# Changing a minibinder against a Knr4/Smi1-like protein, step by step

The target is a Knr4/Smi1-like domain-containing protein from Pseudomonadota.

Target sequence: MIKHKLFLNKPIKNNIGLLELKSNFNLPDDYFSFLSSHNGAEGFVQEQYLILWKAEELLEFNNAYEVREYVDNLFLIGSNGGGEGIGYDLETMDIVMIPFIGMNRKYIKVIAKSIEELLSGKWKI

Starting binder: MSLQERVIEFYLDAIEALGEEAKEKKTFKELKKAVVEKFGVNPIDARGKGRFAMKLYFGDWEEQQ

Modelled complex:
């Protein structure tokens, strides 16, 4: 019953957060379009659990996980809800998954090439 | 049933028992804390699953800041 439900949040209400992200991070346009239309998401895509954080949460959560301390050129945008972060590898612009505990570039798994592919749930894992 | 599903079902059972009280910021915060303690899950992930369960149960609910 719950395995086939994904909640896409309401559109972002003000663009200040989006403009700050665009000015500070070279992220793909399809992701910014997604955030503009749906400020985050929670639920299942196929058999995979997916959390996509709100635009206003992105910097806070990347700081809380200390991502920059463990992996250069990585920006997390969510998680699989099971201890792995999901985000952009800024060296390739691929969407990747990486463990929160023991975070290291050698454990990166590419799971999607676009937000559309990510939301399809057809991840290479 | 997966860990993800067990956590979500725990939230749903608690929300059903609490009814409208579950929508209160203080009550939702205590539910998230209980999930972290019971399942040992990451607090940020617990919050995301809590949002999912609240939306599933109530529909047009959004977490207040």
């Amino acid at each position: 019953m719950i395995k086939h439900k994904l909640f896409l949040n309401k559109p972002i209400k003000n663009n200040i957060g989006l403009l700050e992200l665009k000015s500070n991070f070279n992220l793909p346009d399809d992701y910014f379009s997604f955030l503009s239309s749906h400020n985050g998401a929670e639920g299942f895509v196929q058999e995979q659990y997916l959390i996509l954080w709100k635009a206003e949460e992105l910097l806070e959560f990347n700081n809380a996980y200390e991502v920059r301390e463990y992996v250069d050129n990585l920006f997390l945008i969510g998680s699989n809800g099971g201890g792995e972060g999901i985000g952009y590898d800024l060296e390739t612009m691929d969407i990747v998954m990486i463990p929160f505990i023991g975070m290291n570039r050698k454990y990166i798994k590419v799971i999607a090439k676009s937000i559309e592919e990510l939301l399809s749930g057809k991840w290479k894992i | 049933m997966s860990l993800q599903e067990r956590v979500i079902e725990f939230y749903l059972d608690a929300i059903e028992a609490l009814g409208e009280e579950a929508k209160e910021k203080k009550t939702f915060k205590e539910l998230k804390k209980a999930v972290v303690e019971k399942f040992g899950v990451n607090p940020i992930d617990a919050r995301g699953k809590g949002r999912f369960a609240m939306k599933l149960y109530f529909g047009d609910w959004e977490e207040q800041q």

Every structure and binding outcome here comes from a computed prediction of the interface, not from measurement.

Step 1. What does L12F do in the binder's first helix? Prediction: binding stays about the same. Leu12 only grazes the target's Ile2, and Phe12 makes no lasting contact, so the position seems too peripheral for a larger hydrophobic side chain to matter. The starting design remains the running best.

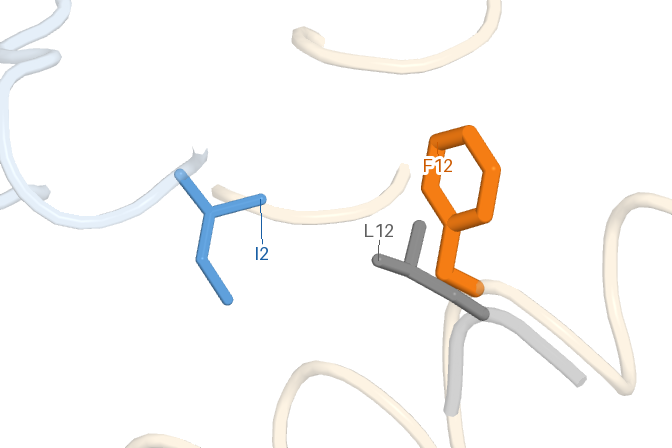
L12F beside target Ile2, with the old side chain in gray, the new one in orange and the target in blue. These views use one predicted model apiece and draw its polar contacts as dashes; only those that persist from model to model count as bonds in the text.

Step 2. How do Q4E in the first helix and E62K in the tail fare together? Prediction: the pair weakens binding. Binder Gln4 normally rests against target Tyr49 and Gly81 and hydrogen-bonds to the backbone of Asn80, while binder Glu62 lies against target Lys10. The variant cannot be placed reliably, and either change of charge could be responsible. Neither is kept.

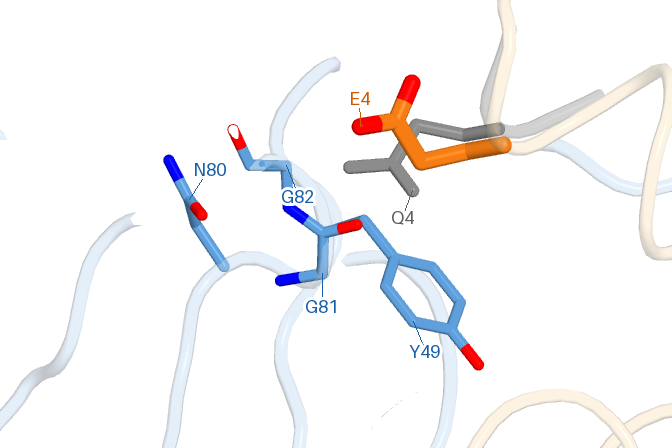
Q4E with target Tyr49, Asn80, Gly81 and Gly82.

Step 3. What follows from G48D in the third helix? Prediction: weaker binding. Binder Gly48 sits just within reach of target Glu42, Tyr49 and Ile51, and with aspartate there the model finds no dependable arrangement. A side chain may crowd this spot, and an acidic one may also repel Glu42. Glycine stays.

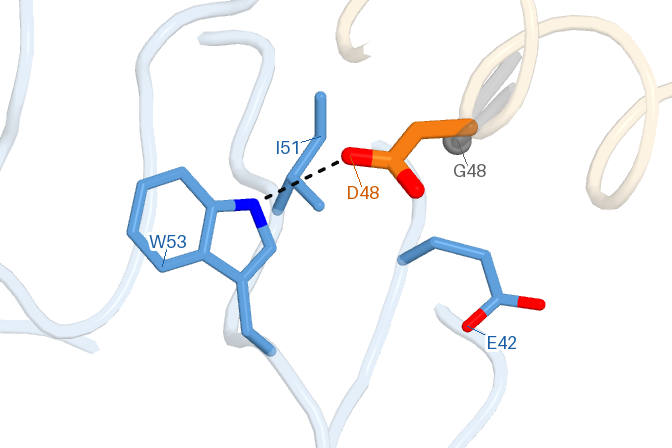
G48D with target Glu42, Ile51 and Trp53.

Step 4. What about F52L, a turn further along that helix? Prediction: binding is essentially unchanged. Binder Phe52 covers target Lys5, Phe7, Glu42, Gly43 and Phe44, and leucine keeps most of this patch, trading Lys5 for Tyr49. Elsewhere, hydrogen bonds form to target Tyr49 and the Lys10 backbone, while binder Glu5 loses its salt bridge to target Lys3. An aromatic ring appears optional, but with no gain the running best keeps Phe52.

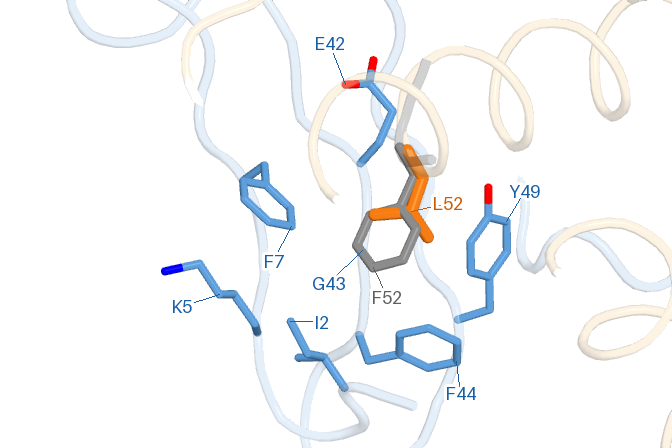
F52L among target residues including Lys5, Phe7, Phe44 and Tyr49.

Step 5. And F52E at the same position? Prediction: this change is expected to weaken binding. The variant has no trustworthy placement, so its contacts are unknown. Since phenylalanine and leucine both serve, the patch around target Phe7 and Phe44 probably wants a nonpolar partner, and target Glu42 would be an awkward neighbor for another acid. The change is dropped.

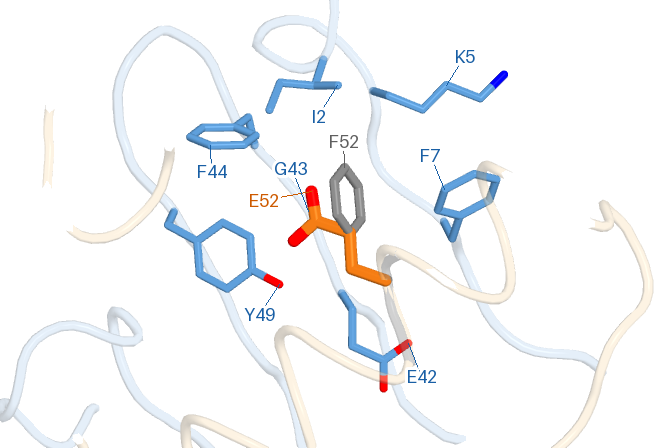
F52E laid onto the earlier design's pose, near target Lys5, Phe7, Glu42 and Phe44.

Step 6. What does K49L do in the third helix? Prediction: it strengthens binding by a large margin. Binder Lys49 leans on target Tyr49 and hydrogen-bonds to the backbone of Gly81; leucine keeps only the tyrosine contact. The backbone of binder Gly48 gains a hydrogen bond to that same tyrosine, binder Arg51 exchanges a salt bridge with target Glu57 for a hydrogen bond to Asn9, and binder Arg47 approaches the like-charged target Lys54. Leucine plausibly suits the aromatic ring because it covers it without drawing a charge out of water. This becomes the running best.

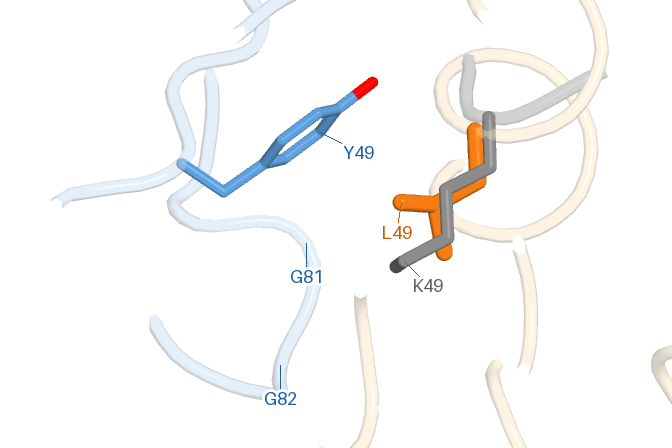
K49L with target Tyr49, Gly81 and Gly82.

Step 7. How does Q64P, near the binder's C-terminus, turn out? Prediction: no appreciable difference in binding. Neither glutamine nor proline holds a contact with the target, so stiffening this end of the tail probably leaves the interface alone. The running best keeps Gln64.

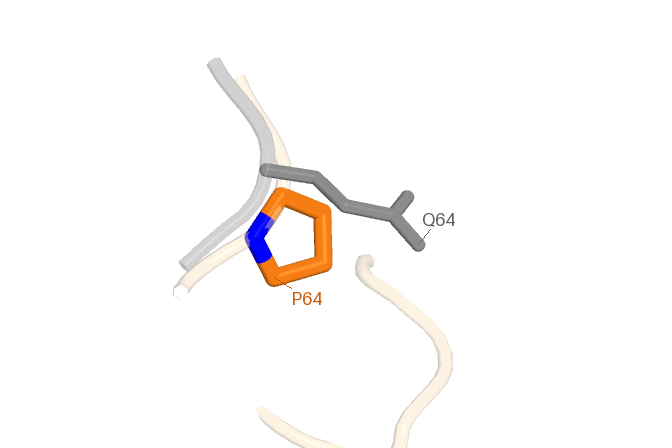
Q64P, with no target residue close enough to draw.

Step 8. What happens with P43A and L56E, both in the third helix? Prediction: binding weakens sharply. Binder Pro43 has no regular target partner, whereas Leu56 nestles against target Ile2, Lys5 and Phe7. The variant cannot be positioned with confidence. Losing that nonpolar contact may be costly in this particular sequence, but the step does not separate the two changes. Both are discarded.

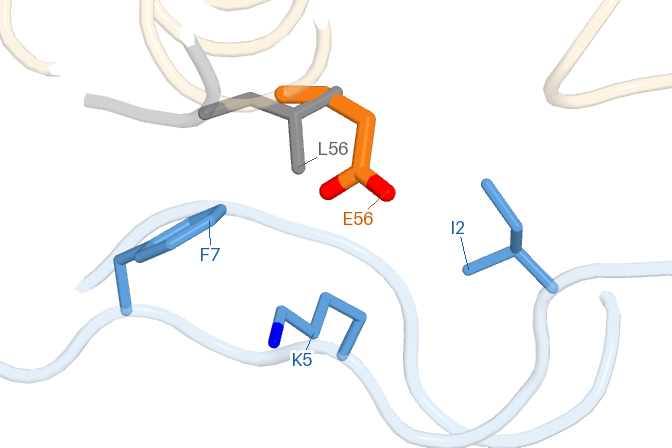
L56E with target Ile2, Lys5 and Phe7.

Step 9. What do S2I at the N-terminus and K55R in the third helix do? Prediction: binding holds roughly level. Unlike serine, binder Ile2 brushes target Phe44 and Glu47. Binder Arg55 reproduces what lysine does, touching target Phe7, hydrogen-bonding to Asn9 and forming a salt bridge with Glu42. Some polar contacts shuffle elsewhere, but either basic residue seems to fit. Neither change is carried forward.

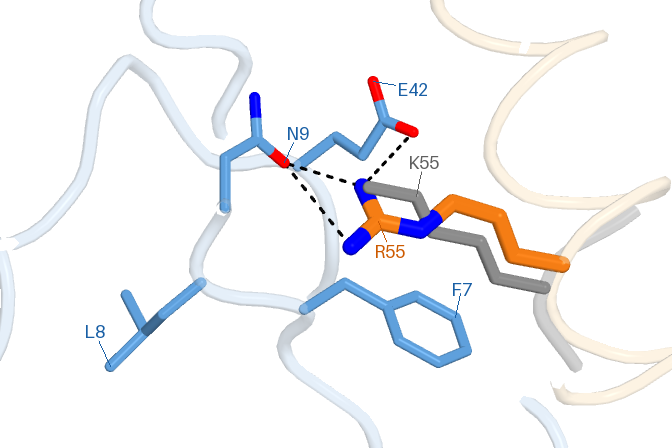
K55R with target Phe7, Leu8, Asn9 and Glu42.

Step 10. How about N42F with D45Y, around the start of the third helix? Prediction: much weaker binding. In the running best, binder Asn42 hydrogen-bonds to target Tyr65, and binder Asp45 fits against target Gly81 while hydrogen-bonding to Ser79 and the Gly83 backbone. No reliable complex emerges for the variant. Bulky rings probably cannot reproduce these close polar contacts, though the blame cannot be divided. The pair is rejected.

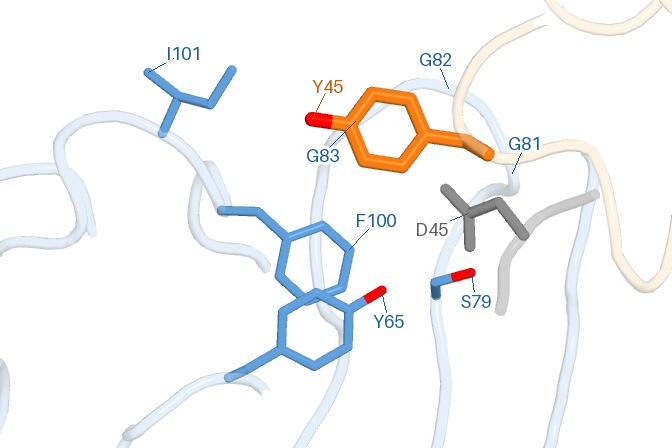
D45Y with target residues including Tyr65, Ser79, Gly81, Gly83 and Phe100.

Step 11. What comes of D45H with L49W, a helical turn apart? Prediction: together they greatly weaken binding. They replace both the aspartate that bonds to target Ser79 and Gly83 and the leucine that covers target Tyr49, and the binder's position becomes uncertain. Both new side chains are larger, so crowding by either is a reasonable guess. The running best is unchanged.

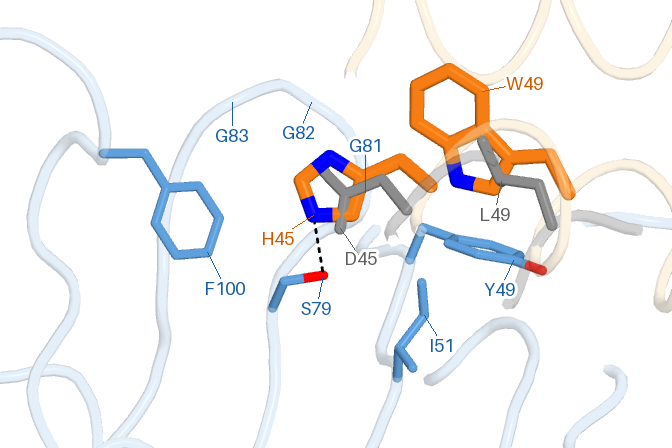
D45H and L49W with target residues including Tyr49, Ser79, Gly81 and Gly83.

Step 12. Where do L3W and Q4E, in the first helix, lead? Prediction: to weaker binding. Binder Leu3 skims target Gly82, while tryptophan finds no steady partner. Binder Glu4 lies against target Phe44 and Tyr49 but loses glutamine's contacts with Gly81 and Gly82 and its hydrogen bond to the Asn80 backbone. Glutamate lacks the amide's hydrogen-bond donor, which could also explain step 2, although neither step isolates Q4E. Both changes are left behind.

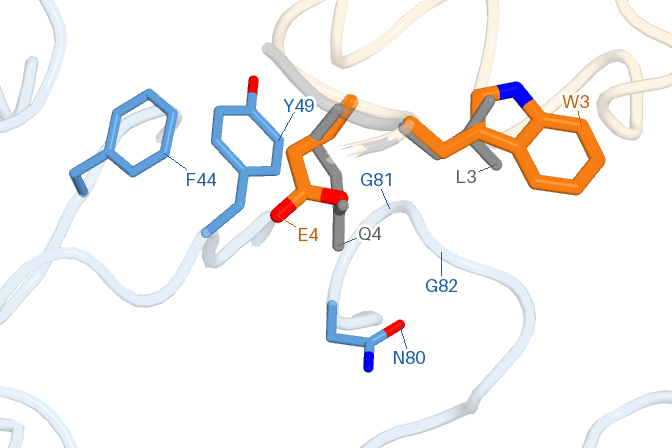
Q4E and L3W with target Phe44, Tyr49, Asn80, Gly81 and Gly82.

Step 13. What is the effect of L56Y in the third helix? Prediction: stronger binding. Tyrosine retains leucine's contacts with target Ile2, Lys5 and Phe7 and also reaches Met1, though that contact does not appear in every model. Its broad ring may cover the target's N-terminal segment more fully. Tyr56 joins the running best.

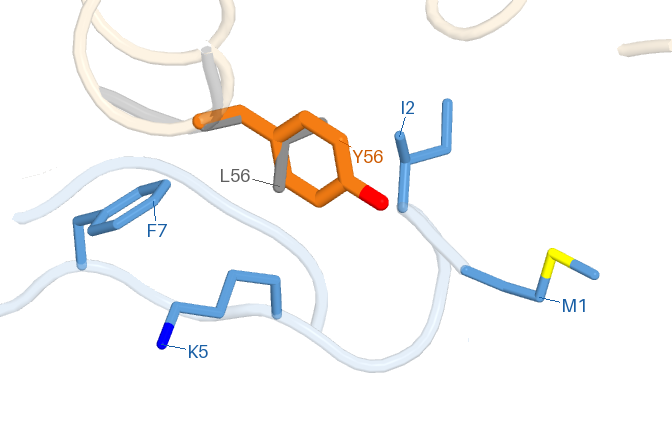
L56Y with target Met1, Ile2, Lys5 and Phe7.

Step 14. What does P43A do by itself? Prediction: it leaves binding about where it is. Neither residue engages the target from this first position of the third helix. That points toward L56E as the source of the loss in step 8, at least in that sequence. Pro43 is retained.

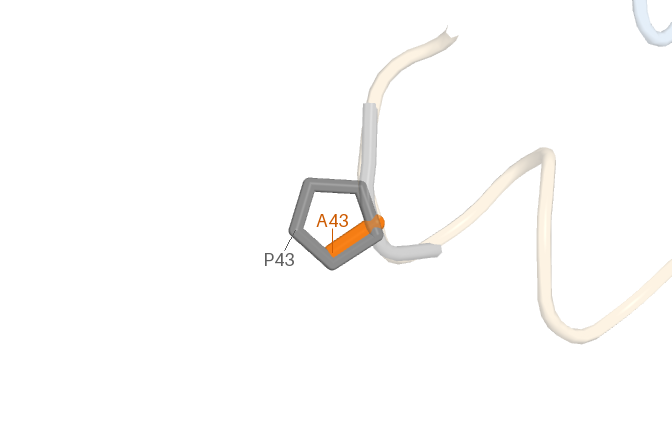
P43A, with no target residue near enough to show.

Step 15. How do K29N and K33A fare in the second helix? Prediction: the pair strengthens binding. Neither position has a stable target contact before or after, so contacts do not explain the result. Reduced positive charge or an effect on the binder's own fold might contribute. Both changes enter the running best.

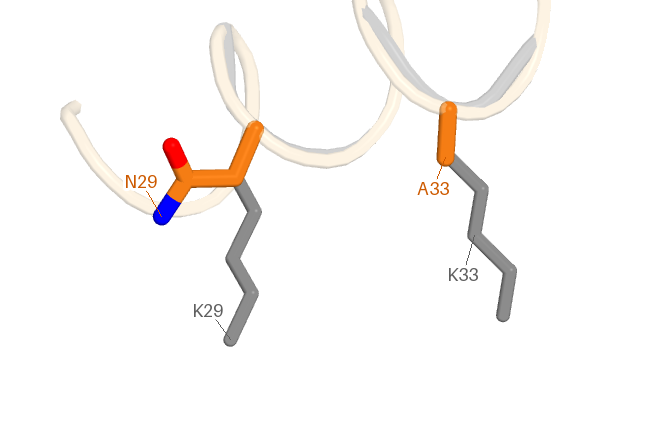
K29N and K33A, with no target residue within drawing range.

Step 16. What happens when R51I accompanies Y56E in the third helix? Prediction: binding strengthens. Binder Arg51 has a salt bridge to target Glu42 and a hydrogen bond to Asn9, but sits near the positive Lys54; isoleucine simply rests against Glu42. Binder Glu56 gives up tyrosine's contact with target Ile2, keeps Phe7 and forms a salt bridge with Lys5. Binder Glu5 also shifts from target Lys3 to His4. Given step 8, the value of Glu56 seems to depend on the surrounding sequence, and neither change can take sole credit. Both are kept.

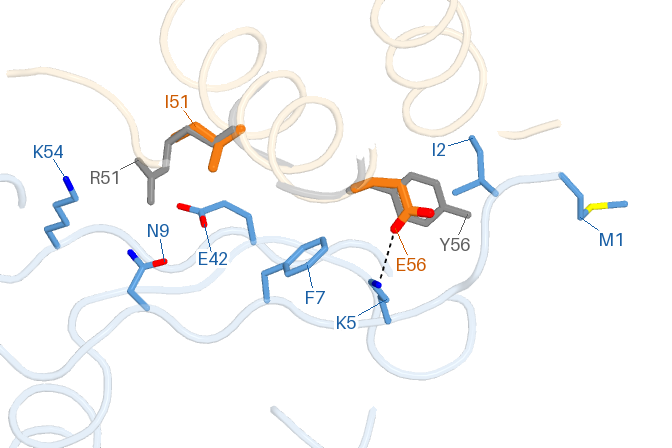
Y56E and R51I with target residues including Lys5, Phe7, Asn9, Glu42 and Lys54.

Step 17. What does E5H do in the first helix? Prediction: it weakens binding. Binder Glu5 touches target Ile2 and Phe44 and hydrogen-bonds to His4. Histidine instead touches Met1 and Phe44 and bonds to the backbone of Ile2. An acid probably better complements this stretch of the target, which carries Lys3, His4 and Lys5. Glu5 stays.

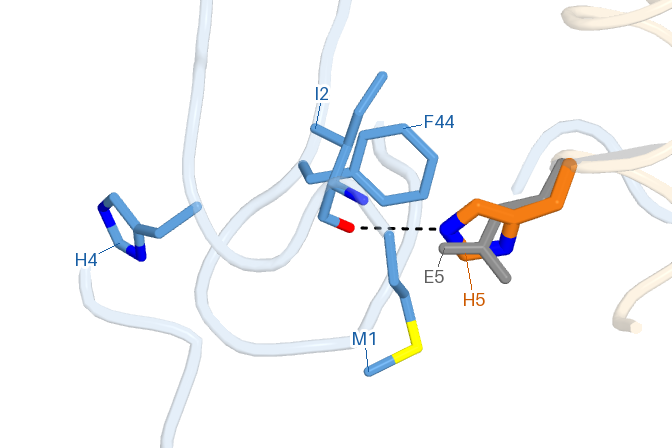
E5H with target Met1, Ile2, His4 and Phe44.

Step 18. How do N42H and R47Y, around the start of the third helix, turn out? Prediction: binding is far weaker. Binder His42 preserves asparagine's contacts with target Tyr65. Binder Tyr47 replaces arginine's salt bridge to target Glu57 with a hydrogen bond and leans on Phe61. Despite some gains elsewhere, binder Gly48 loses its hydrogen bond to target Tyr49, and binder Phe52 parts from target Lys5. These losses and the missing charge pair may explain the drop, but neither change is isolated. Neither is kept.

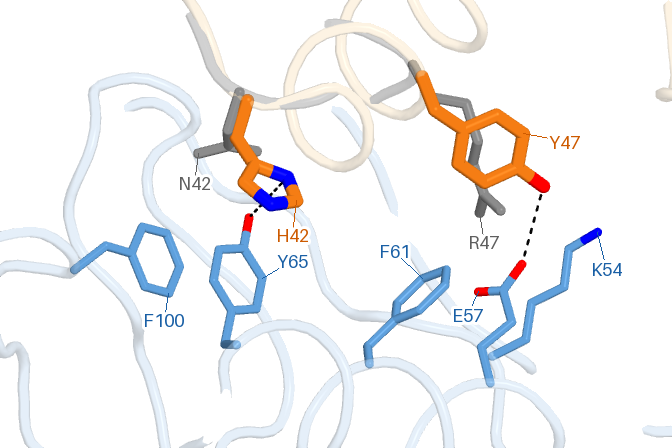
R47Y and N42H with target Lys54, Glu57, Phe61, Tyr65 and Phe100.

The overall best is the design from step 16, carrying K29N, K33A, K49L, R51I and L56E relative to the start. Its interface is modelled with confidence, and it is predicted to bind far more strongly than the starting design.

Final binder: MSLQERVIEFYLDAIEALGEEAKEKKTFNELKAAVVEKFGVNPIDARGLGIFAMKEYFGDWEEQQ

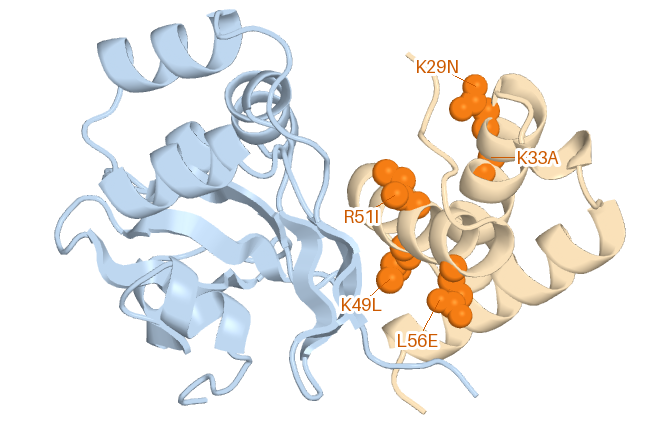
The final complex, with the target in pale blue, the binder in pale orange and the side chains that differ from the start as orange spheres.

What does this target want from a binder? The predictions favor a nonpolar center, supplied by the third helix with help from the first. Leucine at binder position 49, against target Tyr49, gives the clearest gain from a single change. Position 52 takes phenylalanine or leucine over target Phe7 and Phe44, and position 48 favors glycine over aspartate. Binder Ile8 meets target Ile2, Phe44 and Tyr49, and binder Ile44 meets Trp53, Phe61 and Tyr65, though neither isoleucine is tested.

Around that center, the predictions favor matched polar partners. Binder Gln4 and Asp45 hydrogen-bond to the target's Ser79 to Gly83 stretch. Binder Glu5, Asn42, Arg47 and Glu62 pair with target His4, Tyr65, Glu57 and Lys10 respectively, and lysine or arginine at binder position 55 meets target Glu42. Most of these are only changed in pairs, so their individual importance is less certain. At binder position 56, tyrosine is favored over leucine, while glutamate appears in an improved design only alongside Ile51, Asn29 and Ala33.

The predictions disfavor acids at binder positions 48 and 52 and probably 4, histidine at 5, and the tested pairs that put bulky rings at 42, 45, 47 and 49.